Client: How can a nanobody grip a greasy patch surrounded by acidic side chains? That is the problem posed by this carrier domain-containing protein from a Bacteroidota bacterium.

The target sequence is MSDKLKIEEALFAYVKENTYKETDSLTADTMLFVEGIFDSMGFALLLDHLEEAFGVSPDDDDLVEENFESINAIVAFIEKKRLSDS

The starting nanobody is QVKLEESGGGLVQAGRSLRLSCAASEHNVKILNMGWFRQAPGKERESVAVIFVVNSQTSYADSVKGRFTISRDNAKKTLYLQMNSLKPEDTAVYYCAAQLVKSGEFDSWGQGTQVTVSS

In silico complex, binder last:
């Protein structure tokens, strides 16, 4: 629970600093790509951030919308990948 | 590194349809975008359609919008281009291409497949 909250807070900060879009309405369920907060380049940079900040490197088969569409999705993905490494 | 192989080209009458396929045959690669490009004789290669692999968001050249549809089967890692209402101006060599996550540009290319549209 506290790790999940820490991951969520870090992702909020990352998203707010790495988009040109207004983020006052950003929530953990905001659809990051549908709403234009990130594009394909933002996704590539997000993947670099996940590895650097959380030690998570998605496999080719992980590159699906379900895993990255929102902050909640990314948190769940990080937790899933960390458990498979333990 | 992605190996790409196009198929489905040929000679077709104007107003008819053709579907191109592109098989990606590499493991352990992180593909960011895939696309179809074309090059007519004496012209520069141009983007036709691009798909963002993760959410299937698409973009099209104005000249094909409403007539061509790009799609991808994520399980088979196969890219398609449905080409409807073909015009002689669509005659070109069509290339499948991929952009990997770490690349700033499309850097994997197929050999191309000829599409010829007769009036």
């Amino acid at each position: 629970m506290s790790d999940k909250l820490k991951i969520e807070e870090a992702l909020f900060a990352y998203v707010k600093e790495n988009t040109y879009k207004e983020t006052d309405s950003l929530t953990a369920d905001t659809m990051l790509f549908v709403e234009g907060i990130f594009d394909s380049m933002g996704f590539a940079l997000l993947l670099d951030h996940l590895e650097e900040a959380f030690g998570v490197s998605p496999d080719d088969d992980d590159l699906v919308e379900e895993n990255f569409e929102s902050i909640n999705a990314i948190v769940a993905f990080i937790e899933k990948k960390r458990l498979s490494d333990s | 590194q992605v190996k790409l192989e196009e198929s489905g080209g040929g000679l077709v009458q104007a107003g008819r349809s053709l579907r191109l396929s592109c098989a990606a045959s590499e493991h352990n690669v992180k593909i960011l975008n895939m696309g179809w490009f074309r090059q007519a004789p004496g012209k520069e290669r141009e983007s036709v359609a691009v798909i963002f692999v993760v959410n299937s968001q698409t973009s099209y050249a104005d000249s094909v919008k409403g007539r061509f549809t790009i799609s991808r089967d994520n399980a088979k890692k196969t890219l398609y281009l449905q080409m409807n209402s073909l015009k002689p101006e669509d005659t070109a060599v069509y290339y499948c291409a991929a952009q990997l996550v770490k690349s700033g540009e499309f850097d994997s290319w197929g050999q191309g497949t000829q599409v010829t549209v007769s009036s």

Consultant: The target offers nonpolar F33, F43, A44 and L63, bordered by D48, D60 and E65, so a binder must cover hydrocarbon while accommodating charge. All structures and outcomes here are computed predictions, judged at the interface, rather than measurements. Numbering is sequential along each chain, not an antibody scheme. Every trial mutates the incumbent, the best binder so far.

Client: The first trial is K30Y's position and two others: K30→Y + N33→E + K102→V. In CDR1, K30 hydrogen-bonds to the target's S57 and P58 backbone and lies against L63, while N33 hydrogen-bonds to S40. K102 in CDR3 pairs with D48.

Consultant: It ranks worse, with no reliable pose. Three polar anchors change together, so their loss is a plausible cause, but none can be singled out.

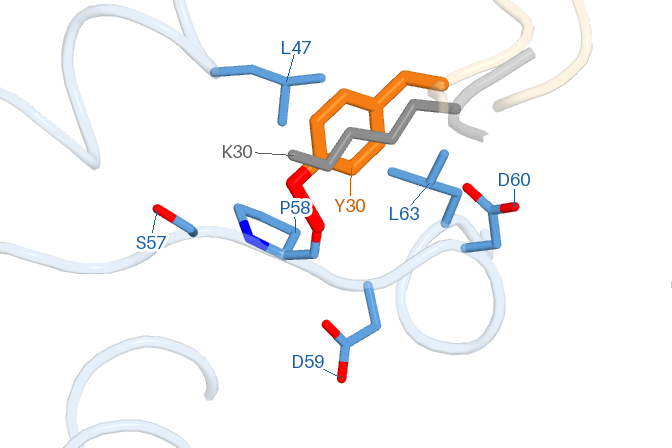
K30→Y near target S57, P58 and L63, with the old side chain gray, the new one orange and target residues blue. In every panel, a dashed line is a polar contact in that particular model; the discussion ignores those that don't recur across predictions.

Client: What about L32→F + N55→A? L32 in CDR1 rests on the target's S40, F43 and A44, and N55 in CDR2 on E65.

Consultant: The pair comes out behind in the prediction, and its placement is uncertain. Phenylalanine may be too bulky there, or alanine too short to reach E65.

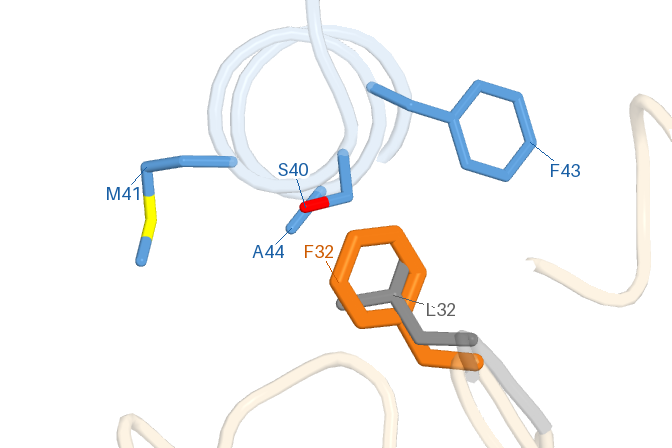
L32→F beside target S40, F43 and A44.

Client: And I31→A alone? This CDR1 isoleucine only grazes the target's D60 and L63.

Consultant: That is inferior by the score, without a dependable pose. Such faint contacts don't explain it; perhaps isoleucine supports the loop's shape.

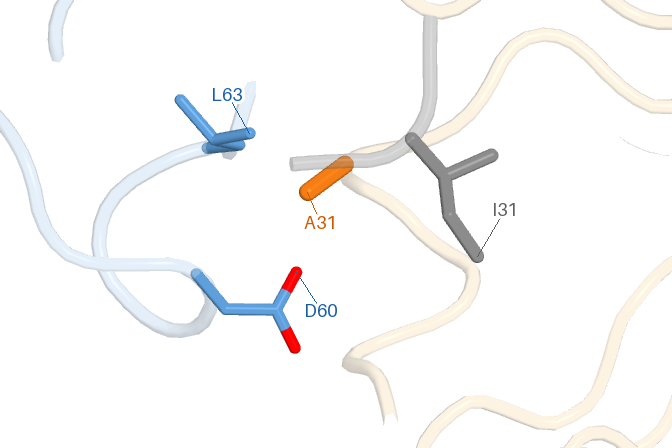
I31→A overlaid on the earlier pose, near target D60 and L63.

Client: Next is K30→Q + G104→R. K30 meets the target's S57, P58 and L63, while G104 in CDR3 has no lasting contact.

Consultant: This ranks better and becomes the incumbent. Q30 keeps the P58 backbone bond and L63 contact but loses S57, and the binder's framework K77 loses its salt bridge to D61. R104 forms one with the target's D48, which may outweigh those losses, though this trial cannot separate the mutations.

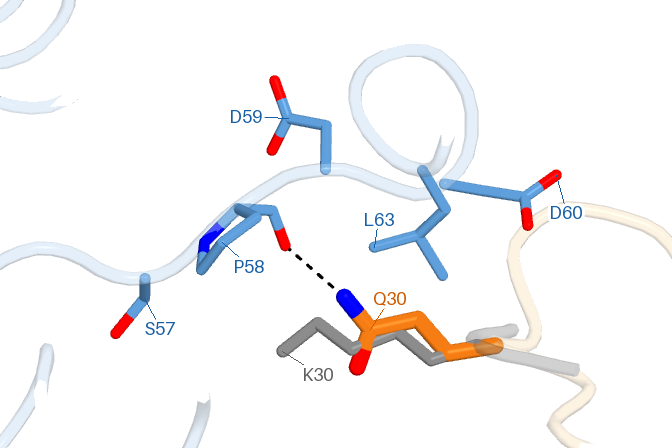
K30→Q beside target S57, P58 and L63.

Client: Then L32→Q + Q57→E + R104→Y? L32 covers the target's S40, F43 and A44, Q57 in CDR2 brushes F33, and R104 pairs with D48.

Consultant: It comes out far behind in the prediction, with no trustworthy pose. A polar group on the greasy patch, an added acid and a forfeited salt bridge could each contribute.

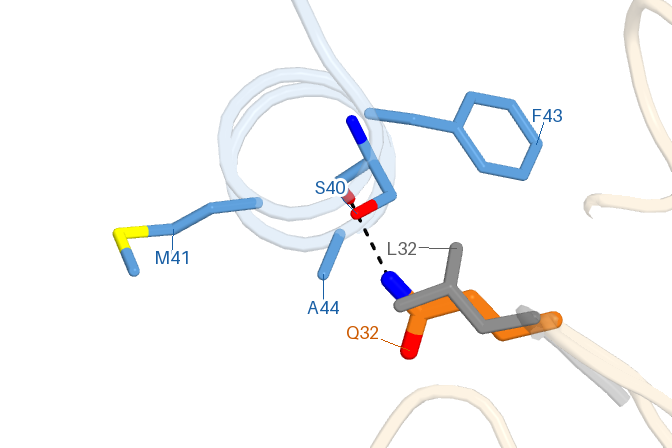
L32→Q beside target S40, F43 and A44.

Client: Consider Q30→K + F52→L + K102→R. Q30 touches the target's P58 and L63, F52 in CDR2 lies against F33, S40 and F43, and K102 now pairs with both D48 and E51.

Consultant: The combination ranks far worse and cannot be placed with confidence. Position 30 regains its original residue and 102 stays positive, so I suspect the missing aromatic ring most.

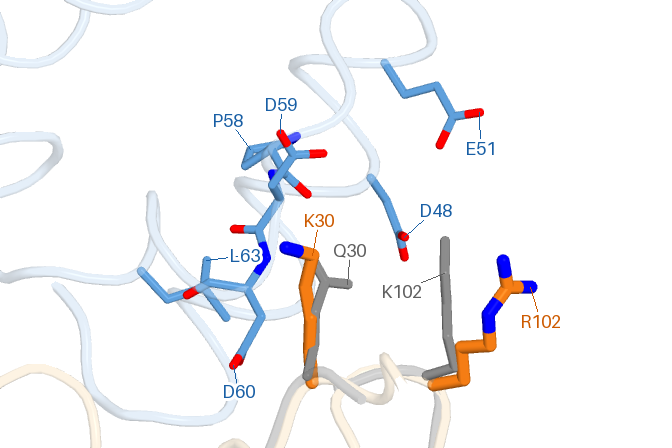
Q30→K and K102→R overlaid on the earlier pose, near target D48, E51, P58 and L63.

Client: How does L32→Y + F52→E + Q57→L fare? L32 and F52 share the target's S40 and F43, and Q57 skims F33.

Consultant: By the score it is far inferior, again lacking a credible pose. Glutamate would put a charge against two target phenylalanines, which is probably costly, and tyrosine might crowd position 32.

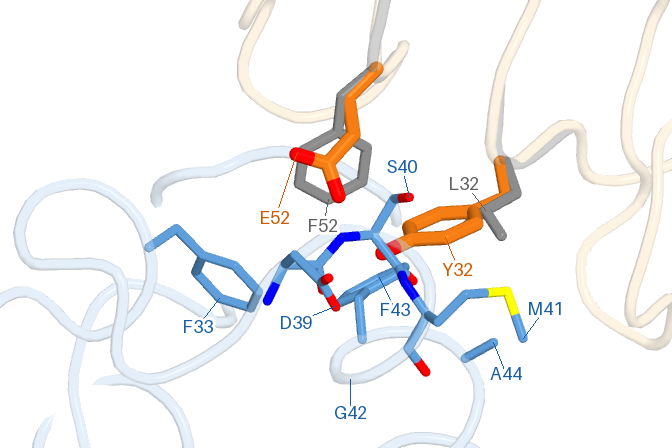
L32→Y and F52→E overlaid on the earlier pose, near target F33, S40, F43 and A44.

Client: What of N55→T + S56→K + Q99→A? N55 leans on the target's E65, neighboring S56 has no stable contact, and Q99 in CDR3 just reaches M41.

Consultant: This comes out far ahead in the prediction and is the new incumbent. T55 touches F33 as well as E65, while K56 and A99 make no persistent contact. Elsewhere, Q57 gains a hydrogen bond to the target's F33 backbone, R104 settles against A44, and K102 loses its D48 bridge. Threonine's methyl group may suit the aromatic neighbor, but the other mutations could help indirectly.

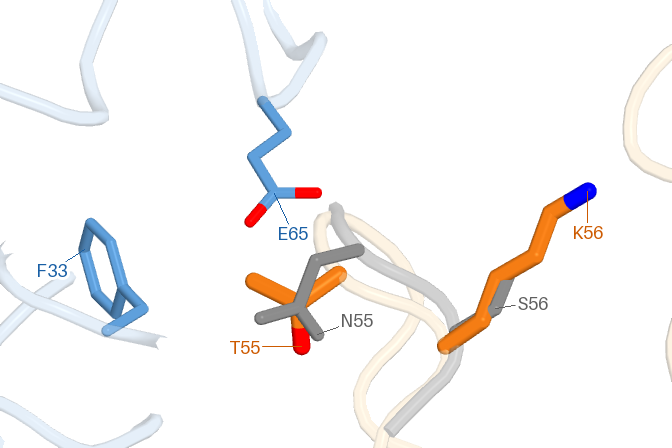
N55→T and S56→K near target F33 and E65.

Client: Now T55→S + Q57→E + R104→E. T55 spans the target's F33 and E65, Q57 bonds to the F33 backbone, and R104 touches M41 and A44 while pairing with D48.

Consultant: That ranks far worse. S55 keeps only F33, neither glutamate holds a contact, and the binder's V54 loses V64. New contacts from F52 to D39 and K77 to D61 do not compensate. The acidic target probably repels the added negative charges.

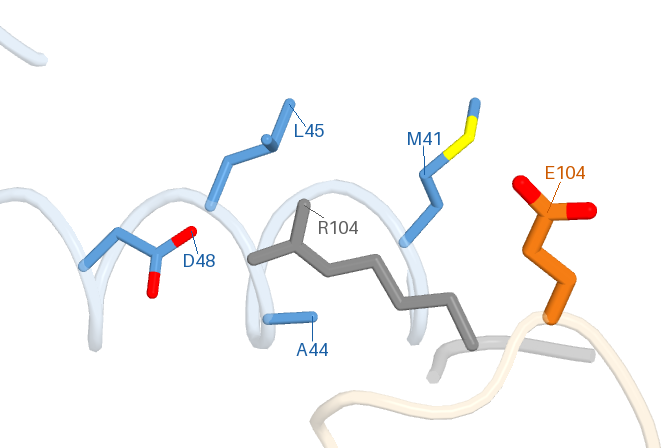
R104→E near target M41, A44 and D48.

Client: Suppose we take T55→S + Q57→Y, changing the residues that contact the target's E65 and F33.

Consultant: The prediction puts it far behind, with no clear pose. Serine lacks threonine's methyl and tyrosine cannot reproduce glutamine's amide, so either could weaken the modelled hold around F33.

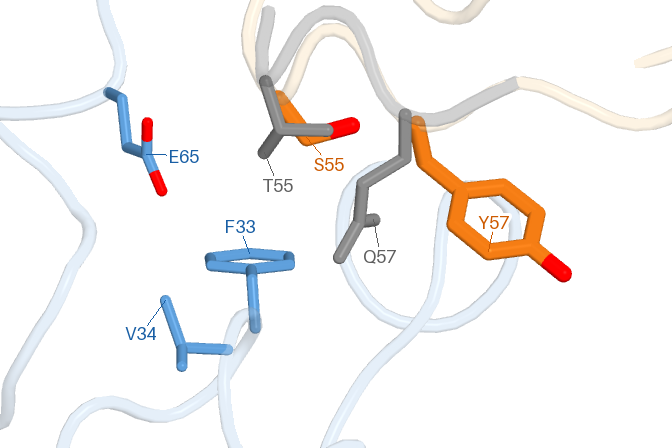
T55→S and Q57→Y overlaid on the earlier pose, near target F33, V34 and E65.

Client: What does F52→L do by itself? The ring contacts the target's F33, S40 and F43.

Consultant: It is far inferior by the score. L52 retains only S40, and the binder's V54 loses E65. This isolates position 52: being nonpolar is apparently not enough, and the broad ring seems necessary to reach both target phenylalanines.

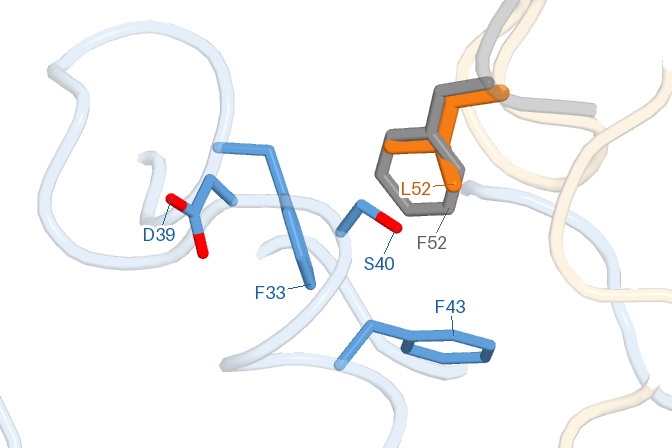
F52→L among target F33, S40 and F43.

Client: And V29→S + Q30→K in CDR1? V29 grazes the target's D60, while Q30 bonds to the P58 backbone and touches L63.

Consultant: It ranks about level, so the incumbent stays. S29 still grazes D60, and K30 keeps both contacts and adds D59. Lysine and glutamine each offer a long side chain ending in a hydrogen-bond donor, which may be what this position needs.

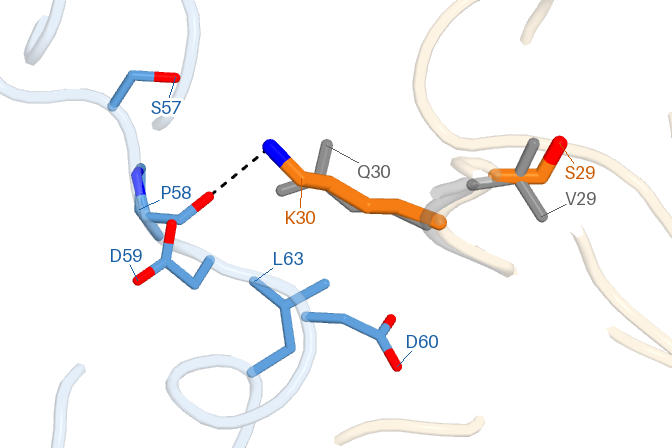
Q30→K and V29→S near target P58, D59, D60 and L63.

Client: What about V54→L? This CDR2 valine sits against the target's F43, L63, V64 and E65.

Consultant: It is superior by the score and takes over as incumbent. L54 keeps all four contacts and adds F33, while the binder's F52 picks up D39. The extra carbon probably fills the nonpolar hollow more completely.

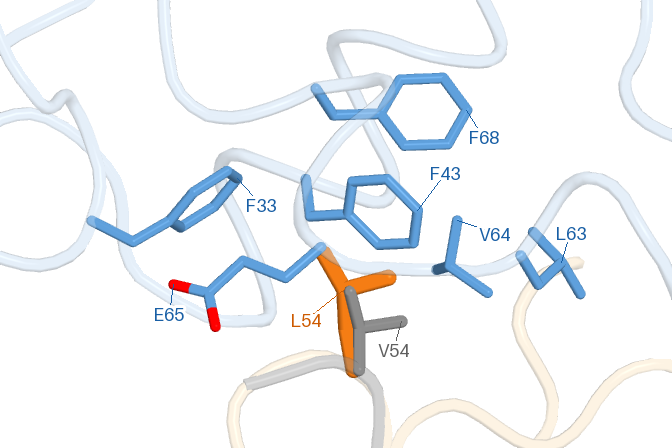
V54→L among target F33, F43, L63, V64 and E65.

Client: Then V29→Q + T55→A? V29 lightly touches the target's D60, and T55 rests on F33 and E65.

Consultant: The pair ranks far worse. Q29 has no sustained contact, and A55 keeps F33 but loses E65, as serine did. Since position 29 contributed little contact, the smaller residue at 55 is the likelier cause.

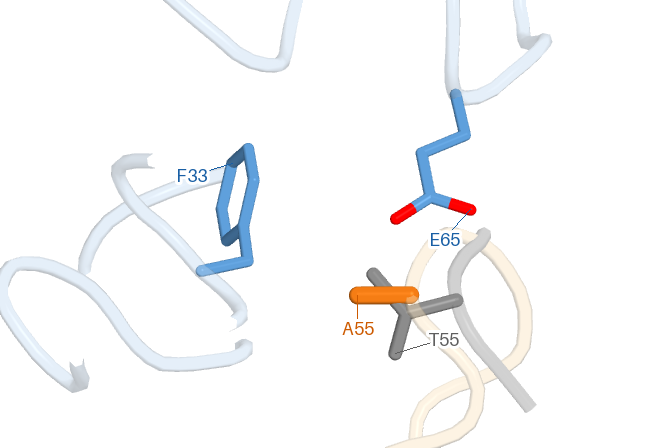
T55→A beside target F33 and E65.

Client: How about N33→Y + T55→S? N33 hydrogen-bonds to the target's S40, and T55 bridges F33 and E65.

Consultant: It falls far behind in the prediction, and no convincing pose emerges. Tyrosine may not fit where the small amide meets S40. However, every trial with serine at 55 has fared badly, so the blame is unresolved.

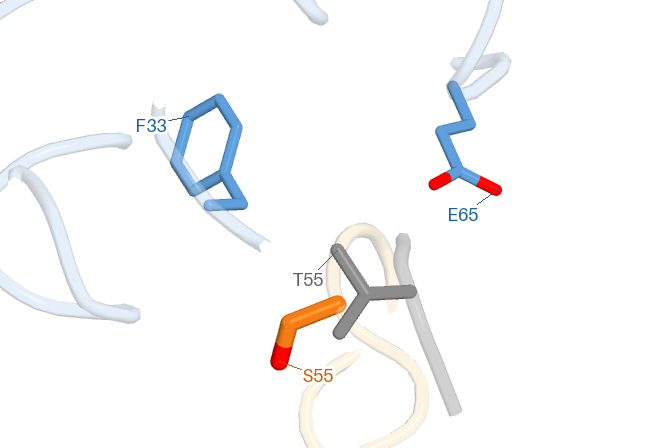
T55→S beside target F33 and E65.

Client: Take Q30→Y + L32→E + T55→A. Q30 meets the target's P58 and L63, L32 covers S40, F43 and A44, and T55 touches F33 and E65.

Consultant: That is far inferior by the score, with its pose unresolved. Burying glutamate against F43 and A44 is probably unfavorable, and the other two mutations each appeared in earlier losing combinations.

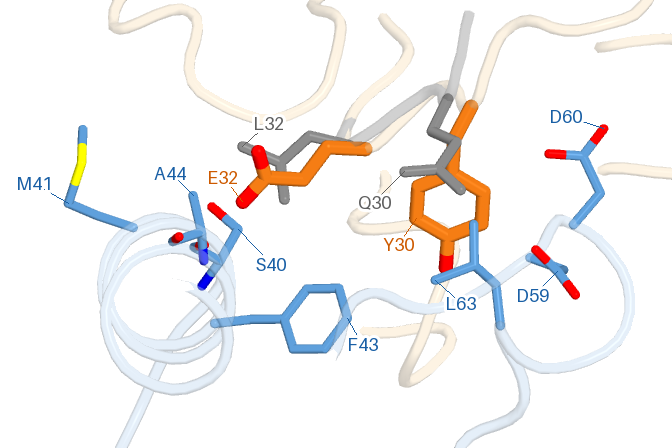
Q30→Y and L32→E overlaid on the earlier pose, near target S40, F43, A44 and L63.

Client: What happens with R104→G alone? The arginine lies along the target's M41 and A44 and pairs with D48.

Consultant: It ranks worse. Glycine merely brushes M41. This isolates arginine's contribution, which likely comes from both its hydrocarbon stem on the helix and its charged tip at the acid.

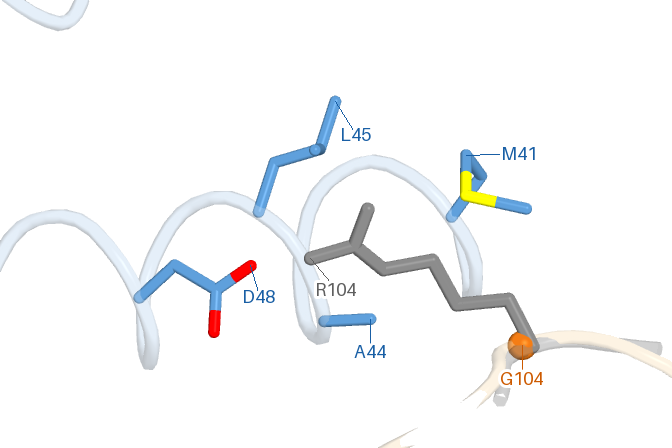
R104→G near target M41, A44 and D48.

Client: And F52→Y + V101→R + R104→A? F52 contacts the target's F33, D39, S40 and F43, V101 in CDR3 now only skims A44 and L47, and R104 holds M41, A44 and D48.

Consultant: It comes out far behind in the prediction, without a reliable pose. Alanine cannot make the salt bridge, and the new hydroxyl at 52 or bulk at 101 may add strain.

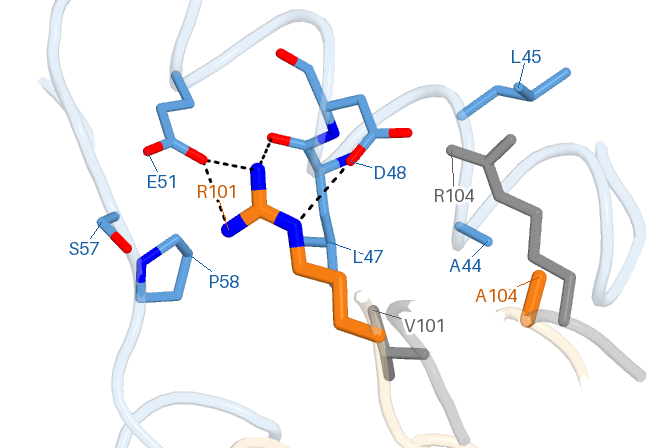
V101→R and R104→A overlaid on the earlier pose, near target A44, L47 and D48.

Client: Which design is best overall?

Consultant: The one carrying K30→Q + V54→L + N55→T + S56→K + Q99→A + G104→R. It ranks far better than the start and has a confidently predicted interface, although real binding is unknown.

Its sequence is QVKLEESGGGLVQAGRSLRLSCAASEHNVQILNMGWFRQAPGKERESVAVIFVLTKQTSYADSVKGRFTISRDNAKKTLYLQMNSLKPEDTAVYYCAAALVKSREFDSWGQGTQVTVSS

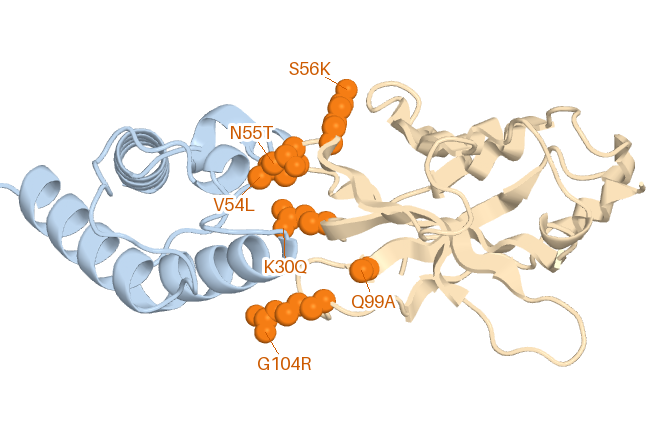
The whole final complex, with the target pale blue, the binder pale orange and side chains differing from the start as orange spheres.

Client: So what does this target want from a binder?

Consultant: The predictions favor a closely fitted nonpolar center: phenylalanine at binder position 52 against the target's F33 and F43, and leucine at 54 reaching from those rings to L63 and V64. At the edge, they favor arginine at 104, lying over M41 and A44 to meet D48. Single mutations support all three.

With less certainty, because they were tested only in combinations, they favor the binder's L32 on F43 and A44, T55 between F33 and E65, and hydrogen bonds from N33 to S40 and Q57 to the F33 backbone. Glutamine or lysine at 30 can serve the target's P58 backbone.

The predictions argue against shrinking the binder's I31, F52, T55 or R104, adding acids to the binding face, or putting large aromatics at 30, 32, 33 or 57, though only the losses at 31, 52 and 104 were isolated.